Nanobody mutants against a NIPSNAP domain-containing protein from Actinomycetes

Target sequence: MRTYELRAYTLSSREAFDSYRTVHYPRHPTGFAHHGVGLHGLWTAQDGSLVLYALVSYAEGEDPEKVAERFMRSAEFQADMAGFDPSTIVDVTTTRFKPSAGSPLL

Starting nanobody, numbered sequentially along the chain: QVQLQESGGGLVQPGGSLRLSCAASGRTSNAKSVSWFRQAPGKEREFVAVAFTAGYFTFYADSVQGRFTVSRDDAKNTVYLQMNSLKPEDTAVYYCAINILETPTDPERYWGQGTQVTVSS

The two are predicted to dock like this:
């Protein structure tokens, strides 16, 4: 079974939020696949807050922190983030899950 | 209420390595990220790297990618910048900065006083 992780990114402005959400994050799936990471959804908050939620998964037996570090040091990640000002990310949080019996995501 | 102390700067030859330290004291429990910036004479301060305390998010400026690495020692409340394969263009005063959220809508950034890195033959 894969490990699942809900990531929440808080941005400092509408401009940064729209850029991260519509330009930079959607570039990740190609590099994700090369590193065994699955992208299962991107969502915005219903209350209009500047938070991007992403549900990702990691291959069975992988340490999510080590995989994420490897990807973030890769040329693929650097290309994905080209032109983005990282100082506009003001918070990043994670919640990690294991699939339960009957889950459609295993 | 937060104090930052950089150390580890110095003179080094091209191709050499240095490790900078940023020790934080005071009210750091709300720290969300630690960043490194640098400023060369006559230039504006530029972003070098950032690491978030949660979410395992790190990011490096294109000019240092693959050469510099940020790491943490939470027991010492210290963040490090490992700088390898140094070039003359890396010569600058290096600053660490901590982003703290006092409230959800009121982020604060605190700066250290800087440490000089000089790369020359």
């Amino acid at each position: 079974m894969r490990t699942y992780e809900l990531r929440a990114y808080t941005l400092s402005s509408r401009e940064a939020f729209d850029s991260y959400r519509t330009v930079h994050y959607p570039r990740h799936p190609t590099g994700f696949a090369h590193h065994g990471v699955g992208l299962h959804g991107l969502w915005t908050a219903q209350d209009g807050s500047l938070v991007l939620y992403a549900l990702v998964s990691y291959a069975e037996g992988e340490d999510p922190e080590k995989v994420a570090e490897r990807f973030m040091r890769s040329a693929e990640f650097q290309a994905d983030m080209a032109g983005f000002d990282p100082s506009t990310i003001v918070d990043v949080t994670t919640t990690r899950f294991k699939p339960s019996a009957g889950s459609p995501l295993l | 209420q937060v104090q930052l102390q950089e150390s580890g700067g110095g003179l080094v030859q091209p191709g050499g390595s240095l490790r900078l330290s940023c020790a934080a004291s005071g009210r750091t429990s709300n720290a969300k990220s630690v960043s490194w910036f640098r400023q060369a004479p006559g230039k504006e301060r530029e972003f070098v790297a950032v690491a978030f305390t949660a979410g395992y998010f790190t990011f490096y400026a294109d000019s240092v990618q693959g050469r510099f690495t940020v790491s943490r020692d939470d027991a010492k409340n210290t963040v490090y910048l490992q700088m390898n394969s140094l070039k003359p263009e890396d010569t600058a005063v290096y600053y660490c900065a901590i982003n703290i959220l006092e409230t959800p809508t009121d982020p604060e950034r605190y700066w250290g006083q800087g440490t000089q890195v000089t790369v020359s033959s």

All structures and binding outcomes here are predictions from modeled interfaces, not measurements.

1. What does V50Y, in CDR2, do to the starting design? Prediction: It is predicted to impair binding severely. Val50 only grazes the target's Pro86, and with tyrosine there the complex cannot be modeled reliably. The large ring may not fit, and the starting design remains the running best.

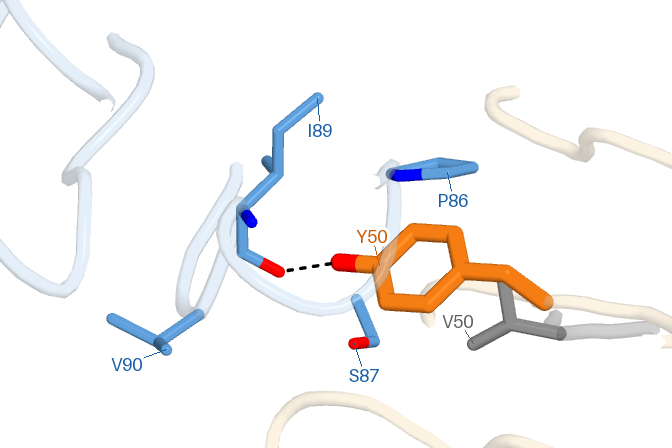
V50Y near the target's Pro86, Ser87, Ile89 and Val90, with the old side chain gray, the new one orange and target residues blue. Each close-up shows one of several predicted models, with close polar atoms joined by dashes; the description keeps to bonds found in a majority of the models.

2. How does Y56D, also in CDR2, fare? Prediction: Binding is predicted to weaken. Tyr56 hydrogen-bonds to the target's Glu5 and Arg96 and rests against Glu5, Glu65 and Thr94. Asp56 holds no lasting contact, and the nanobody shifts. A short, negative side chain probably lacks the reach and suits the two glutamates poorly, so Tyr56 stays.

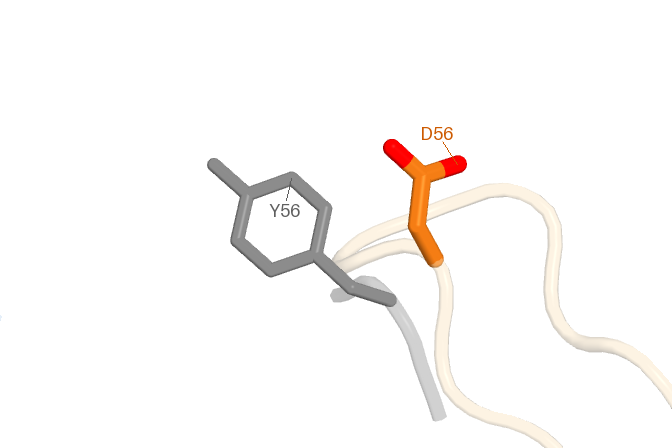
Y56D, with the old binder laid onto the new pose and no target residue close enough to draw.

3. What follows from F59H in CDR2? Prediction: The mutation is predicted to destabilize the complex. Phe59 lies against the target's Phe77, Met81 and Pro86, whereas histidine loses Met81. Elsewhere, the salt bridge from the binder's Lys32 to the target's Asp91 disappears. This hydrophobic patch seems to prefer the less polar ring, and Phe59 is retained.

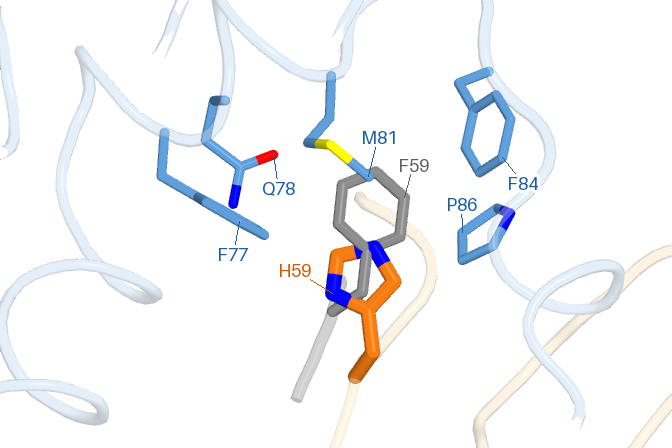
F59H beside the target's Phe77, Met81 and Pro86.

4. What happens with F52W+T105N, in CDR2 and CDR3? Prediction: The pair is predicted to boost binding. Trp52 keeps phenylalanine's contacts with the target's Ile89, Asp91 and Val92, trades Val90 for Met72, and hydrogen-bonds to the Ile89 backbone. Thr105 had no steady partner, but Asn105 meets the target's Ser49 and hydrogen-bonds to the Leu50 backbone.

The pose shifts, bringing the binder's Phe37 and Phe47 against the target's Ser87, while Lys32 loses its salt bridge. This mutant becomes the running best, though it cannot show which mutation is responsible.

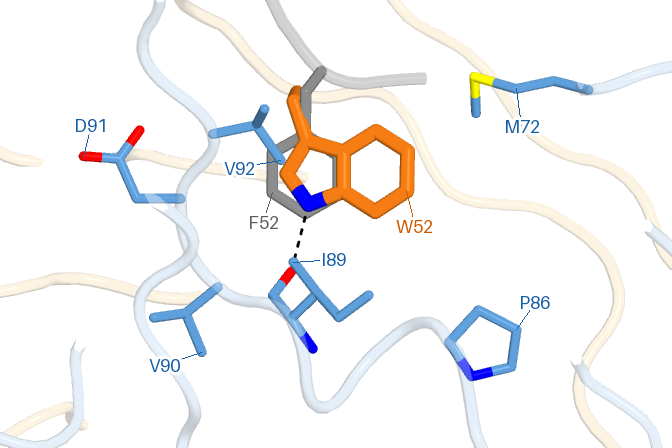
F52W among the target's Met72, Ile89, Val90, Asp91 and Val92.

5. How does L101K, in CDR3, compare with the running best? Prediction: It is predicted to diminish binding. Leu101 touches the target's Thr10 and Val90. Lysine gains a hydrogen bond to Thr10 and a salt bridge with Asp91 but gives up Val90, and the binder's Pro107 leaves the target's Ser12. The new polar bonds apparently do not repay the lost packing, so Leu101 stays.

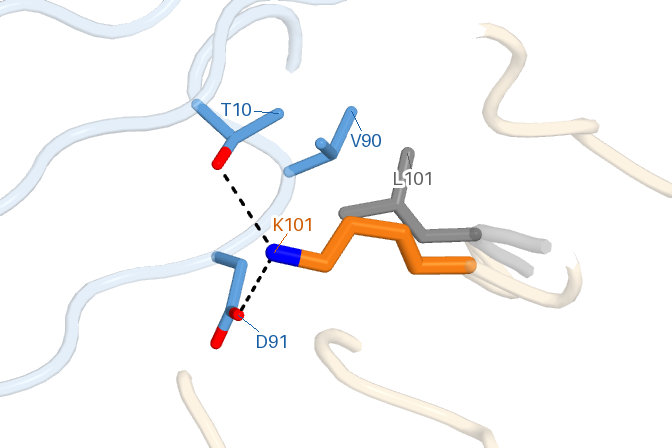
L101K near the target's Thr10, Val90 and Asp91.

6. What is the effect of K32T in CDR1? Prediction: Binding is predicted to weaken. Both residues touch the target's Asp91, and threonine adds a hydrogen bond to the Val90 backbone, so the contacts do not explain the loss. Lysine's positive charge may help near Asp91 even without a salt bridge. Lys32 is kept.

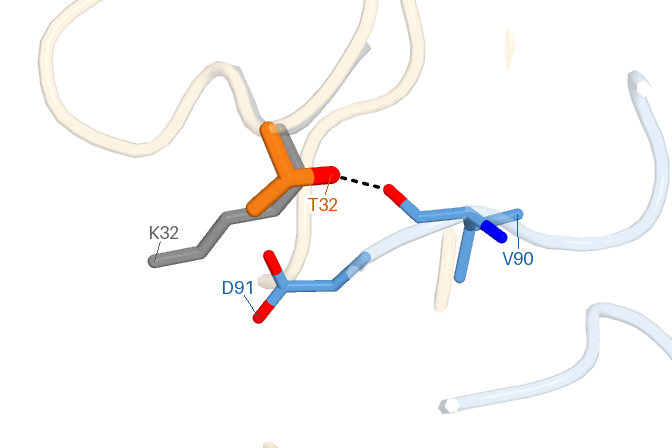
K32T beside the target's Val90 and Asp91.

7. What does F59S do? Prediction: This mutant is predicted to impair binding. In the running best, Phe59 sits against the target's Phe77, Gln78 and Pro86, while serine merely brushes Met72, Phe77 and Pro86. Taken with the histidine result, this suggests a need for a large hydrophobic side chain, and Phe59 remains.

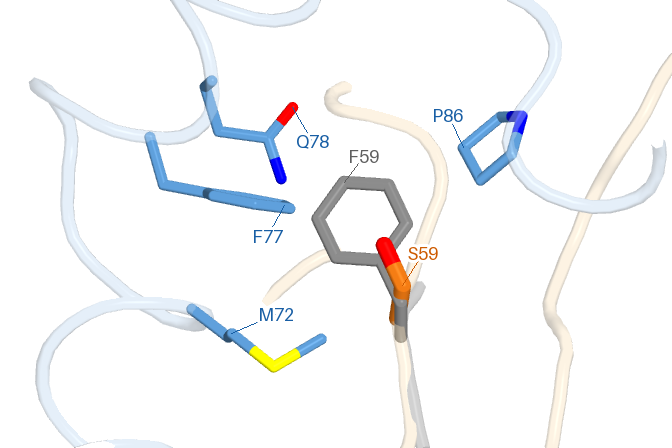
F59S with the target's Met72, Phe77, Gln78 and Pro86.

8. How does N105S fare? Prediction: It is predicted to destabilize the complex. Serine loses both asparagine's contact with the target's Ser49 and its hydrogen bond to the Leu50 backbone, probably because it is too short. This single mutation shows that Asn105 contributes in the model, and asparagine is carried forward.

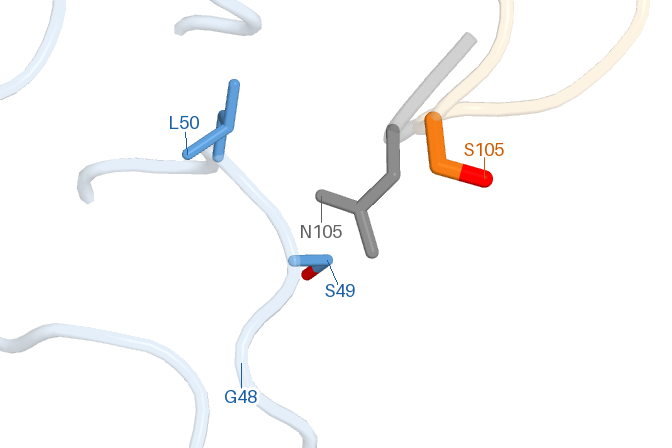
N105S by the target's Gly48, Ser49 and Leu50.

9. What comes of L101Y? Prediction: Binding is predicted to weaken sharply. Leucine fits against the target's Thr10 and Val90, but the tyrosine mutant yields no trustworthy binding arrangement. The rigid ring may be too bulky for this spot, and the running best is unchanged.

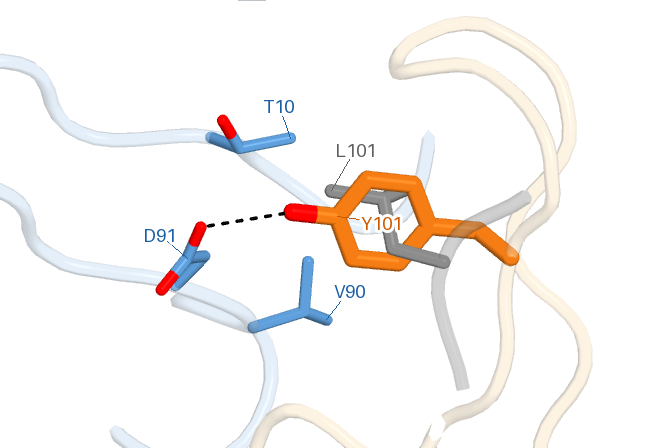
L101Y near the target's Thr10, Val90 and Asp91.

10. And what of L101Q? Prediction: The mutation is predicted to diminish binding. Glutamine replaces leucine's packing with glancing contacts to the target's Thr10, Val90 and Asp91. With lysine and tyrosine also ranking lower, the site appears to favor a compact, nonpolar side chain, so Leu101 stays.

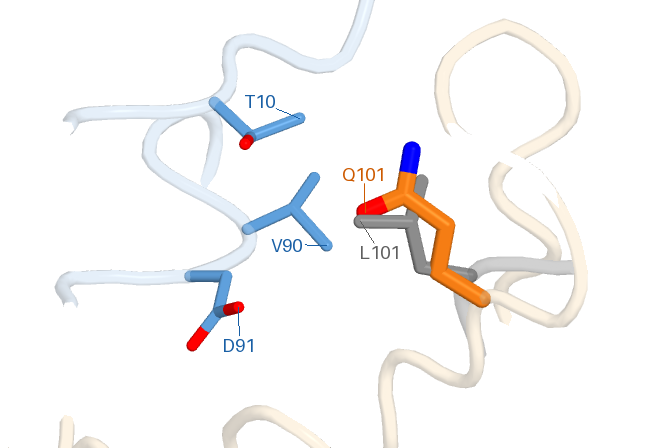
L101Q beside the target's Thr10, Val90 and Asp91.

11. What does G55S, in CDR2, do? Prediction: It is predicted to strengthen binding. Gly55 has no lasting target contact in the running best, whereas Ser55 touches the target's Val92 and hydrogen-bonds to its backbone. The small polar side chain likely anchors the loop to this strand. Although the binder's Trp52 loses the target's Met72, this mutant becomes the running best.

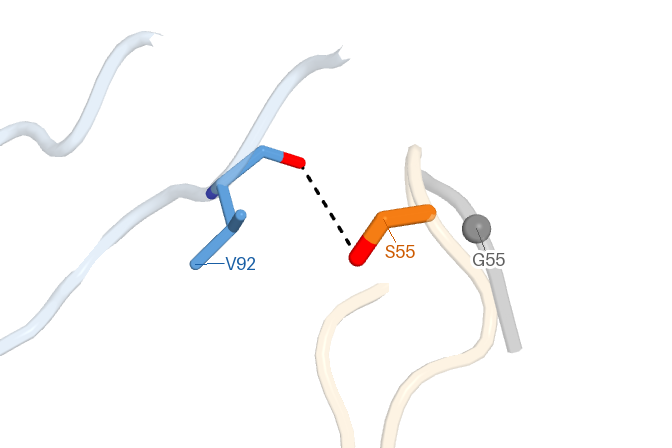
G55S next to the target's Val92.

12. What happens when W52F restores the original residue? Prediction: The reversal is predicted to improve binding. Phe52 gives up tryptophan's hydrogen bond to the target's Ile89 backbone but regains Val90, keeping contact with Ile89, Asp91 and Val92. The binder's Ala54 and Phe57 also pick up the target's Thr93 and Tyr9, respectively.

The smaller ring may let the loop settle better. That hints that T105N drove the earlier paired gain, although Ser55 was absent then. This mutant is the new running best.

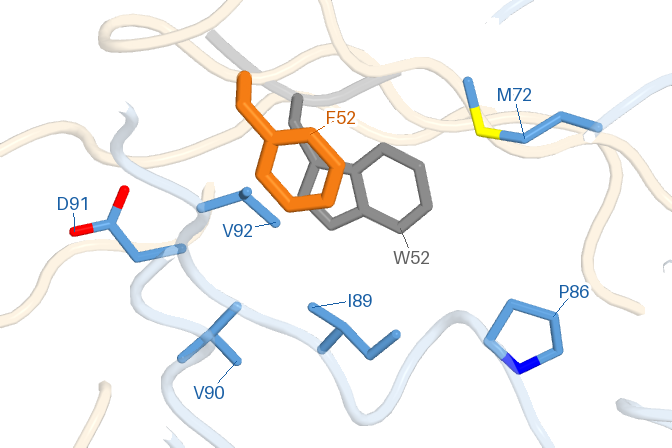
W52F among the target's Met72, Ile89, Val90, Asp91 and Val92.

13. How does F52D fare? Prediction: It is predicted to destabilize the complex greatly. Phenylalanine covers the target's Ile89 through Val92. Aspartate holds only Val92, with a hydrogen bond to its backbone, and places a negative charge near the target's Asp91. The pose shifts, and the binder's Tyr56 loses the target's Glu5. Repulsion and lost hydrophobic contact probably both contribute, so Phe52 is retained.

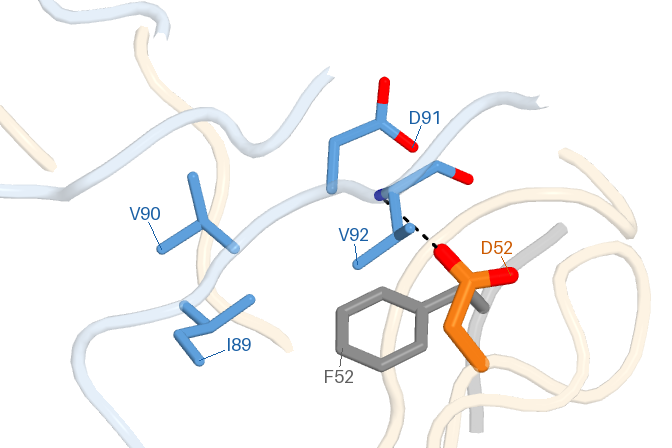
F52D with the target's Ile89, Val90, Asp91 and Val92.

14. What is the effect of K32Q? Prediction: Binding is predicted to weaken. Glutamine touches the target's Asp91 just as lysine does, so the contacts offer no clear cause. Both neutral replacements rank lower, which fits a benefit from positive charge near that aspartate. Lys32 stays.

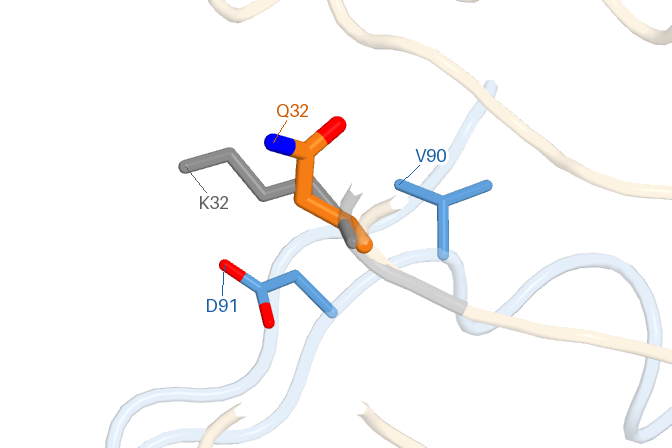
K32Q beside the target's Val90 and Asp91.

15. What follows from T58D in CDR2? Prediction: The mutant is predicted to impair binding. Threonine and aspartate each only skim the target's Met72, and the binder's Tyr56 even gains contact with the target's Arg96. The contacts leave this result unexplained, though an effect on the loop's shape is possible. Thr58 is kept.

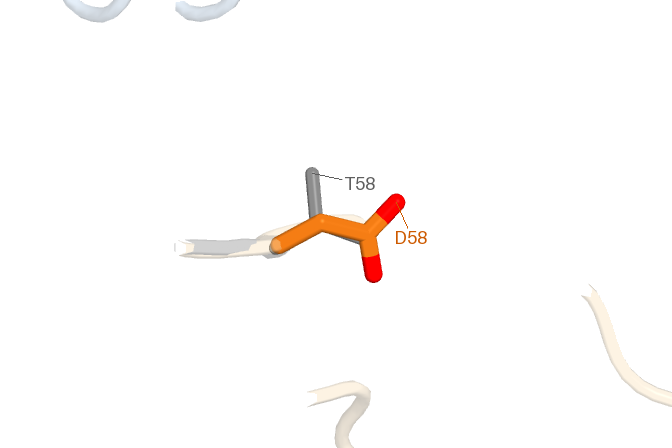
T58D, with no target residue close enough to draw.

16. What does N99V, in CDR3, do? Prediction: It is predicted to leave binding essentially unchanged. Asparagine and valine both rest against the target's Val90, suggesting that polarity matters little for this contact. The running best keeps Asn99.

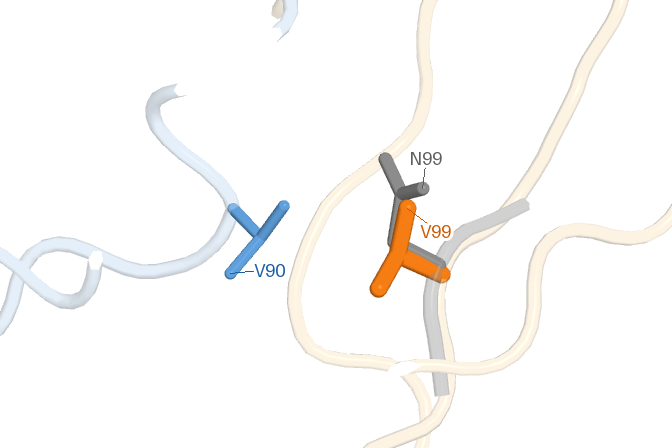
N99V next to the target's Val90.

The best design overall is mutant 12, which differs from the start by G55S+T105N. It has a confidently modeled interface and is predicted to bind far more strongly than the starting nanobody.

Final sequence: QVQLQESGGGLVQPGGSLRLSCAASGRTSNAKSVSWFRQAPGKEREFVAVAFTASYFTFYADSVQGRFTVSRDDAKNTVYLQMNSLKPEDTAVYYCAINILETPNDPERYWGQGTQVTVSS

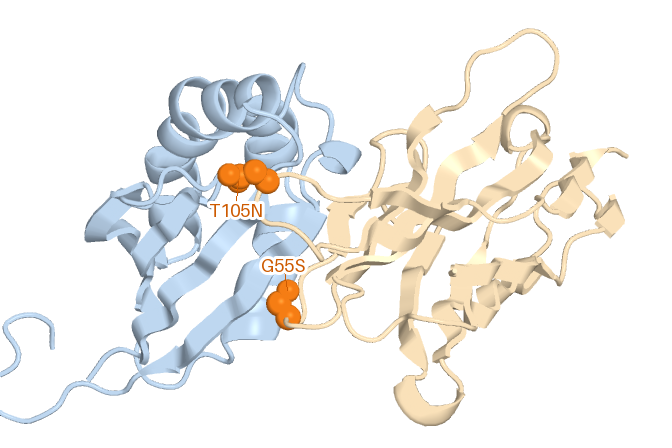
The final complex, with the target pale blue, the binder pale orange and the side chains that differ from the start as orange spheres.

For this target, the predictions favor an aromatic CDR2. Phenylalanine suits binder position 52, over the target's Ile89 through Val92, and position 59, against the target's Met72, Phe77 and Ile89. Tyrosine at 56 hydrogen-bonds to the target's Glu5 and Tyr58. The binder's Phe57, never varied, lies against the target's Arg7, Tyr9, Met72, Val92 and Thr94.

Around this core, the predictions favor neutral polar residues that reach the target's backbone: serine at 55 for Val92 and asparagine at 105 for Leu50. They also prefer lysine at 32 near the target's Asp91 and leucine at 101 against its Thr10, while position 99 accepts asparagine or valine.

They disfavor tyrosine at 50 or 101, aspartate at 52, 56 or 58, polar replacements at 59 or 101, and threonine or glutamine at 32. A new hydrogen bond or salt bridge is not enough by itself, particularly when it costs hydrophobic packing.